Mutating a minibinder against a DUF2141 domain protein

The target is a DUF2141 domain-containing protein from Prolixibacter.

Target sequence: MISAYFILTLFFTGLSEFSVPVVTYSSLKVEVSNLRNDKGDVIFLLYKKGASFPDKELRNSFKKETGVIKKDSAIAFFSNIPPGVYAVTVVHDENDDQSFNKGFLLPKEGIGFSNYQSIGLTNRPQFSRASFRISKDTCIHIKMIYMK

Starting binder sequence: ESEELRIFRIFLRLYEELMEELVEEEGLEPTEEDIRRIQVQMYEELEELFEENPNPDEEELEEFRRKLLEKYEEWLRSQ

Modelled complex:
């Protein structure tokens, strides 16, 4: 199959063709720690580069998983991830109603982000800082943060 | 490569083999919730195996997989 990239390359370089690279999909393991209790579940949200992040309504993730809490941690697995740049948000849904109780106006739920150990007025979540590359199977660890 | 990543990659291989046998060979139809439960439980049991034996050989890993295959097949057939 000849991609649009190949057609564009022919116009600029005069090269007749090049092979289409094989895309290797990967799996991601996310482990969350520092859970204050075992009520409810943890919601794991995977975001691609360019997504709205932080995602205030939690509806714009590339992939979403839930994880059962065991002691003070939870694990989720994502599969079939194309190579690229990603970030993860985790939310401790203590009410187990599968909806994040509304709004950053009432931030009573635990929240965490890849590559963040804390958040605050001078350390706000941004995709660029939260991001990491996936090009092979990857494991990450996220610390749950409670604002209350 | 970290130890965690090594265990995760072994898990992915064994899990894929186990799910292939449950679905394609045994014809079982686990729900999405069943699949998530099996995935997490199998990973946790594999971690426990590595805590007891940090260097299991392929025979030990195959025995682990077959034991869990029987367990999850029985569980799925029970409902």
């Amino acid at each position: 199959m000849i991609s649009a990239y190949f057609i564009l390359t022919l116009f600029f370089t005069g090269l007749s063709e090049f092979s289409v690279p094989v895309v290797t999909y990967s799996s991601l393991k996310v482990e969350v720690s520092n859970l204050r209790n075992d009520k409810g579940d943890v919601i794991f949200l995977l975001y691609k580069k360019g997504a709205s992040f932080p995602d205030k309504e939690l509806r714009n993730s590339f992939k979403k998983e839930t994880g059962v809490i065991k002691k003070d941690s939870a694990i989720a697995f994502f599969s079939n991830i194309p190579p690229g740049v990603y970030a993860v948000t985790v939310v401790h849904d203590e009410n187990d109603d599968q909806s994040f109780n509304k709004g950053f106006l009432l931030p009573k739920e635990g929240i965490g982000f890849s590559n963040y150990q804390s958040i605050g007025l001078t350390n706000r979540p941004q995709f660029s800082r939260a991001s990491f590359r996936i090009s092979k199977d990857t494991c990450i660890h996220i610390k749950m943060i409670y604002m209350k | 490569e970290s130890e965690e990543l090594r265990i995760f990659r072994i898990f992915l291989r064994l899990y894929e083999e186990l799910m292939e046998e449950l679905v394609e060979e045994e014809g079982l139809e686990p729900t999405e919730e069943d699949i998530r439960r099996i995935q997490v439980q199998m990973y946790e049991e594999l971690e426990e195996l590595f805590e007891e034996n940090p260097n299991p050989d392929e025979e030990e890993l195959e025995e682990f997989r077959r034991k869990l295959l029987e367990k999850y097949e029985e569980w799925l057939r029970s409902q």

Every structure and binding outcome here comes from computation rather than experiment.

The first step combines T31S, in a binder loop, with E44L, in helix 2, and the predicted effect is positive. Neither threonine nor serine at position 31 keeps a steady hold on the target. L44 trades a salt bridge with target K70 for packing against K70 and I75, plausibly because a lysine's long stem offers a nonpolar surface. Binder R36, V40 and Q41 gain contacts with target T66, V68 and K70 respectively, while binder Y43 leaves I75. E44L is the likelier cause, though it is not tested alone. This double mutant becomes the incumbent, the design to beat.

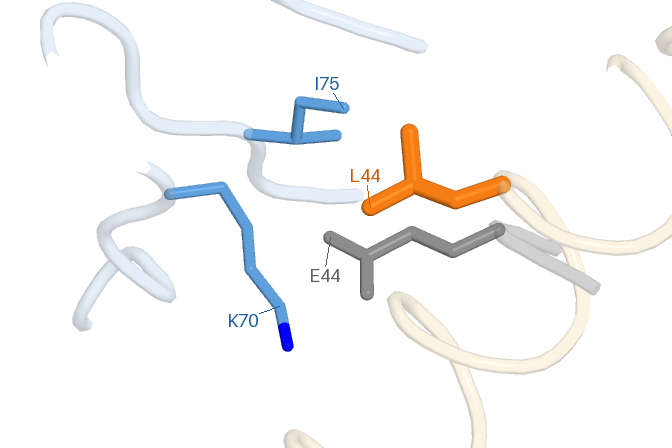
E44L beside target K70 and I75, with the old side chain gray, the new one orange and target residues blue. Throughout, dashed lines are the polar contacts of just the one model drawn; some don't hold up in repeat predictions, and the text doesn't count them.

Next comes E16D in helix 1, which leaves the modelled interaction about the same. Neither acid engages the target steadily. Binder R9 moves from the like-charged target K136 into a salt bridge with D137, without evident benefit. The incumbent stays.

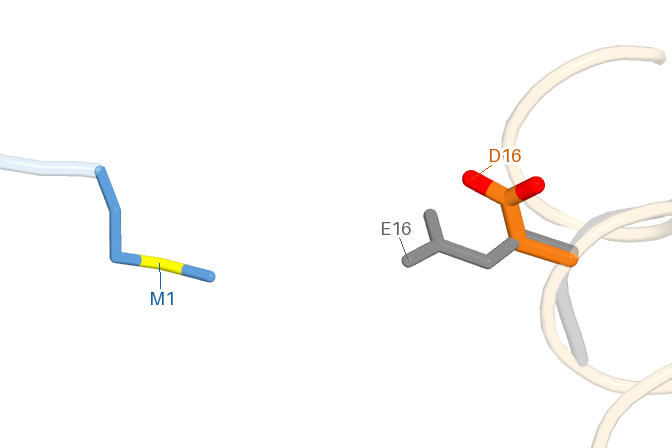
E16D, shown with target M1.

E16A together with R37K also has a neutral predicted effect. Alanine 16 lacks a lasting contact, like the glutamate before it, and lysine 37 in helix 2 only grazes target V68, as arginine did. Neither mutation is kept.

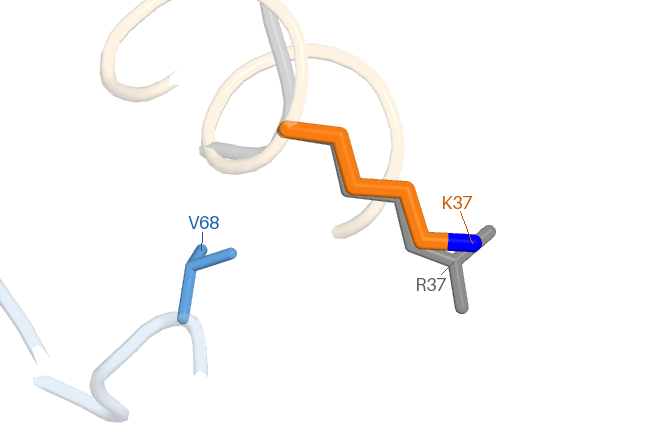
R37K near target V68.

With Q39L in helix 2, the design is expected to be a much weaker binder. Leucine still lies against target F77, but binder V40 loses target I75 and binder Q41 loses its hydrogen bond to K70. A new salt bridge from binder E1 to target K136 does not compensate. The branched leucine may disturb how helix 2 sits, and it is rejected.

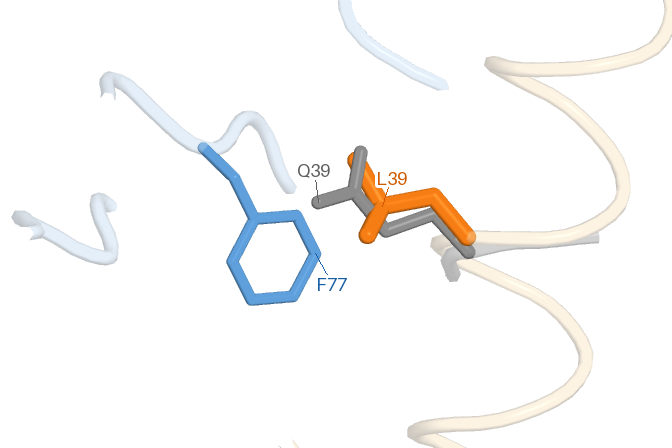
Q39L next to target F77.

F11H, in helix 1, makes the modelled interaction stronger. Histidine rests against target F77 as phenylalanine did. Binder R9 gains the salt bridge to target D137, and binder Y43 loses its hydrogen bond to K29. A smaller, more polar ring may suit this spot, but the contacts do not settle it, since the same bridge appeared with E16D to no advantage. H11 joins S31 and L44 in the incumbent.

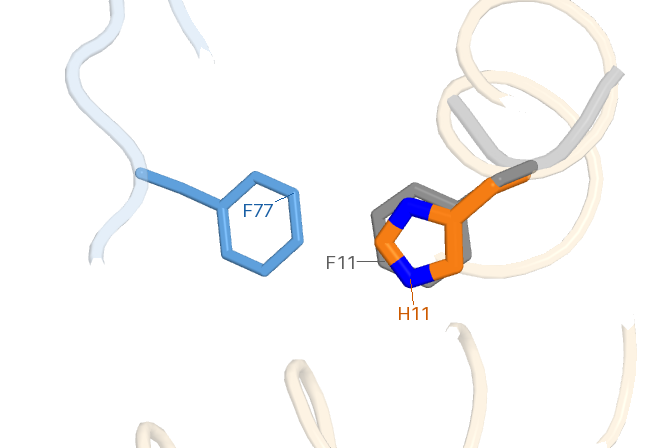
F11H next to target F77.

The predicted effect of R9M is negative. Arginine reaches from helix 1 to pair with D137 in a target loop, whereas the uncharged methionine only brushes it. Losing that charge pairing probably explains the decline, and R9 stays.

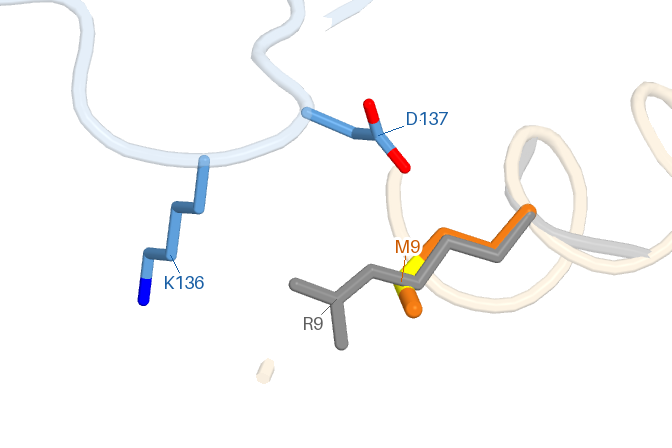
R9M with target K136 and D137.

Pairing E4Q with H11R, both in helix 1, has a strongly negative predicted effect. The variant cannot be placed reliably on the target, so its contacts are unknown. In the incumbent, E4 forms a salt bridge with target K29, hydrogen-bonds to H141 and lies against C139. Glutamine gives up the charge, while arginine replaces the ring beside target F77. Either could be responsible, and both are dropped.

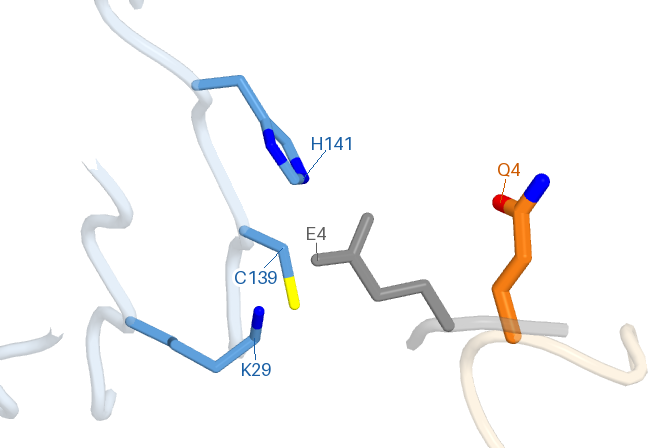
E4Q laid onto the earlier design's pose, with target K29, C139 and H141.

When the next step introduces F8V in helix 1, the modelled interaction gets far weaker. Phenylalanine spans target strand residues S27, L28, K29, F77 and C139, but valine reaches only K29 and C139. Binder L5 picks up target T138 and C139, and Y43 regains its hydrogen bond, yet these seem poor substitutes for a broad ring. F8 is retained.

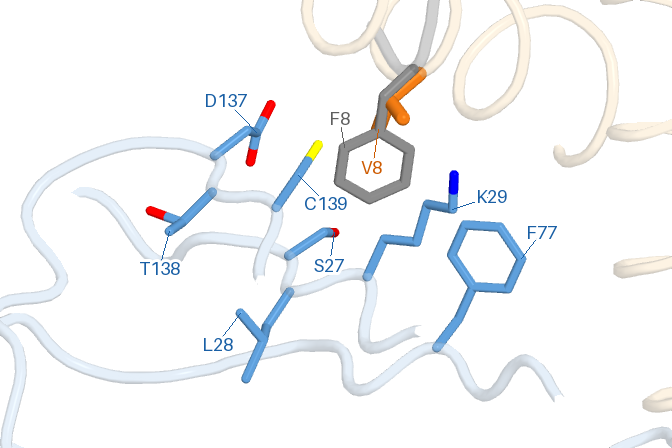
F8V among target S27, L28, K29, F77, D137, T138 and C139.

E4Y is expected to give a much weaker binder. The glutamate's salt bridge to target K29 and hydrogen bond to H141 vanish, leaving tyrosine in faint contact with C139. This site appears to favor an acid despite the nearby negative charge of target E31, so the incumbent keeps E4.

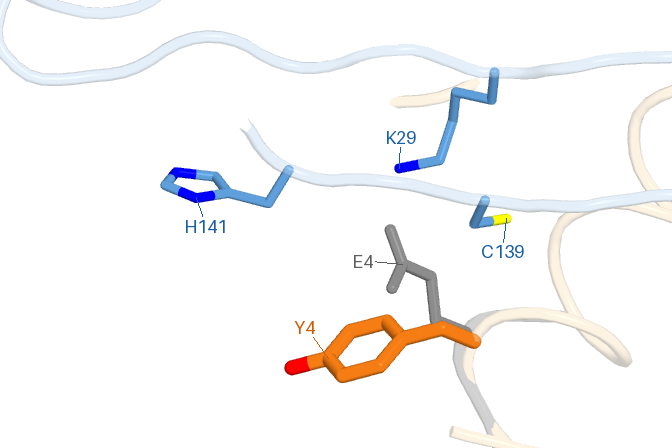
E4Y with target K29, C139 and H141.

For H11L, the predicted effect is strongly negative. Leucine still meets target F77, but the bridge between binder R9 and target D137 disappears. With histidine ahead of both phenylalanine and leucine, hydrophobicity alone does not seem to be what position 11 needs. Histidine remains.

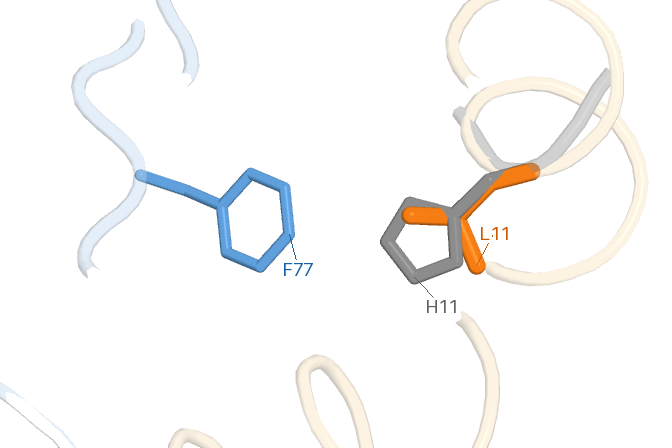
H11L next to target F77.

R37K, now tried alone, leaves the modelled interaction essentially unchanged. Both basic side chains merely skim target V68, which suggests a tolerant position at the rim. The incumbent stands.

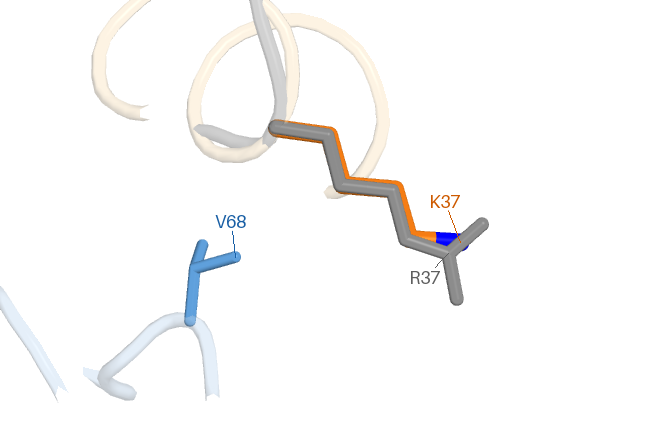
R37K beside target V68.

Combining R37M and Q39E makes the modelled interaction much weaker. Methionine settles more fully against target V68, and glutamate keeps the contact with F77. Binder Y43 recovers its hydrogen bond to target K29, but R9 loses D137. A negative charge against an aromatic ring may be costly, although the two mutations cannot be separated here. Neither is carried forward.

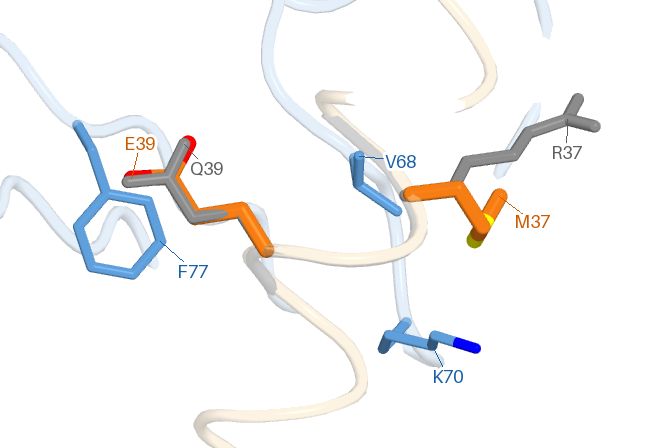
Q39E and R37M with target V68, K70 and F77.

The L5A and F8L double mutant is expected to be a far weaker binder. Alanine hardly reaches target D137, against which L5 rested. Leucine 8 keeps target K29, F77 and C139 and adds D137 and T138, but gives up S27 and L28. Binder E4 no longer lies against H141, and the R9 bridge goes. The result fits a need for a ring at position 8, though L5A may share the blame. Both are discarded.

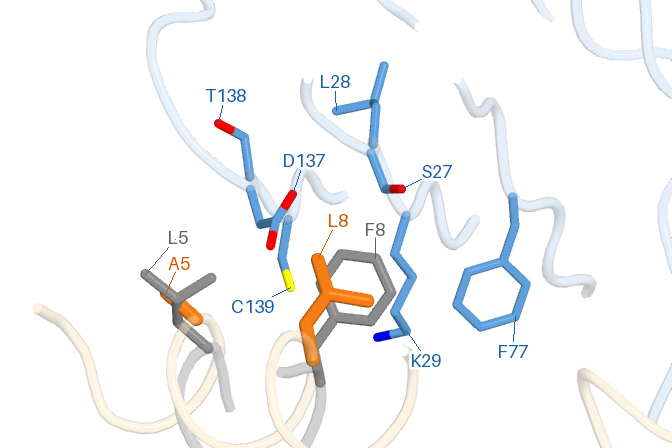
F8L and L5A among target S27, L28, K29, F77, D137, T138 and C139.

L12D, in helix 1, has a large negative predicted effect. Leucine sits against target S27 and D137, whereas aspartate loses that packing and brings its own negative charge close to D137. The R9 bridge also breaks. Repulsion probably compounds the lost packing, and L12 stays.

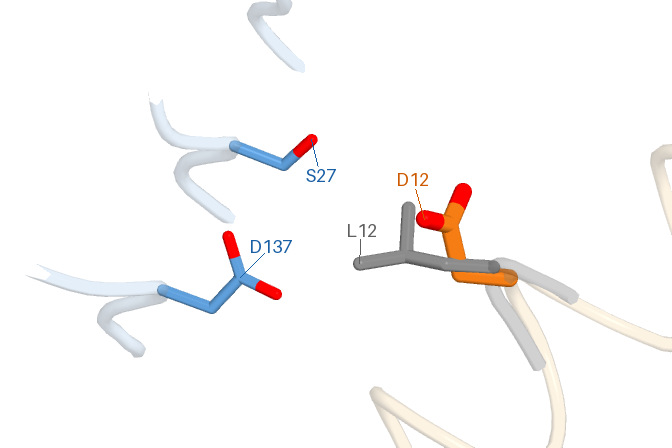
L12D with target S27 and D137.

With L12H, the modelled interaction gets weaker. Histidine only skims target S27, and the R9 bridge is again lost. The decline is smaller than with aspartate, consistent with losing the packing without adding repulsion. The incumbent keeps its leucine.

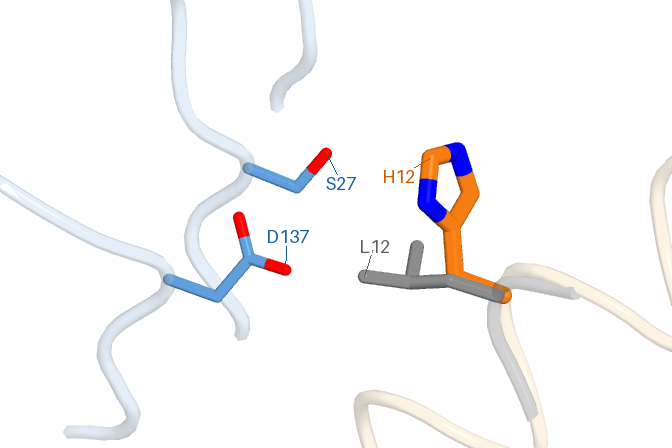
L12H with target S27 and D137.

H11F with Q39N is expected to yield a much weaker binder. Both new side chains still touch target F77. Binder Y43 regains its hydrogen bond to target K29, while Q41 loses its bond to K70, as it did with Q39L. Restoring phenylalanine undoes an earlier predicted gain, and the shorter asparagine may add to the loss. Neither is adopted.

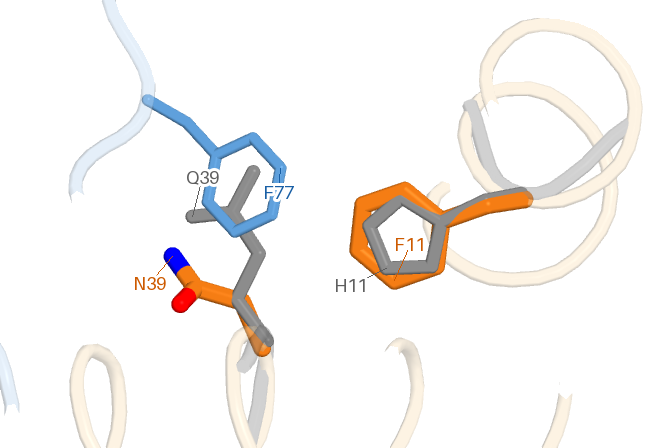
H11F and Q39N next to target F77.

The best design overall carries F11H, T31S and E44L. It is expected to be a much stronger binder than the starting design, and its interface is modelled with confidence.

Final binder sequence: ESEELRIFRIHLRLYEELMEELVEEEGLEPSEEDIRRIQVQMYLELEELFEENPNPDEEELEEFRRKLLEKYEEWLRSQ

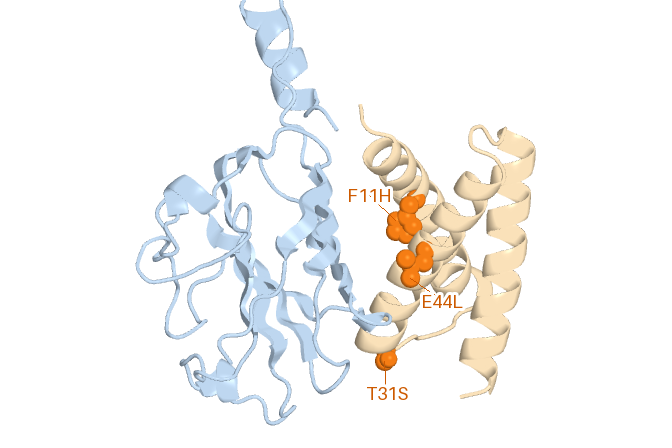
The whole final complex, with the target pale blue, the binder pale orange and side chains that differ from the start as orange spheres.

The predictions favor a binder that lays two helices across the target's strands around K29 and F77. On helix 1, they favor an acid at position 4 for target K29 and H141, a broad aromatic ring at 8, and histidine at 11 beside F77. Toward target D137, they favor arginine at 9 and leucine at 12, and possibly leucine at 5, which was changed only alongside F8.

On helix 2, the predictions favor glutamine at 39 against target F77 and probably leucine at 44 against K70. Binder R36, V40, Q41 and Y43 also contact the target but were never varied. Position 16 appears tolerant, and 37 accepts arginine or lysine. The changes to avoid, by these predictions, are removing the charge at 4 or 9, shrinking the ring at 8, placing an acid or histidine at 12, and substituting leucine at 11 or 39 merely because it faces an aromatic residue.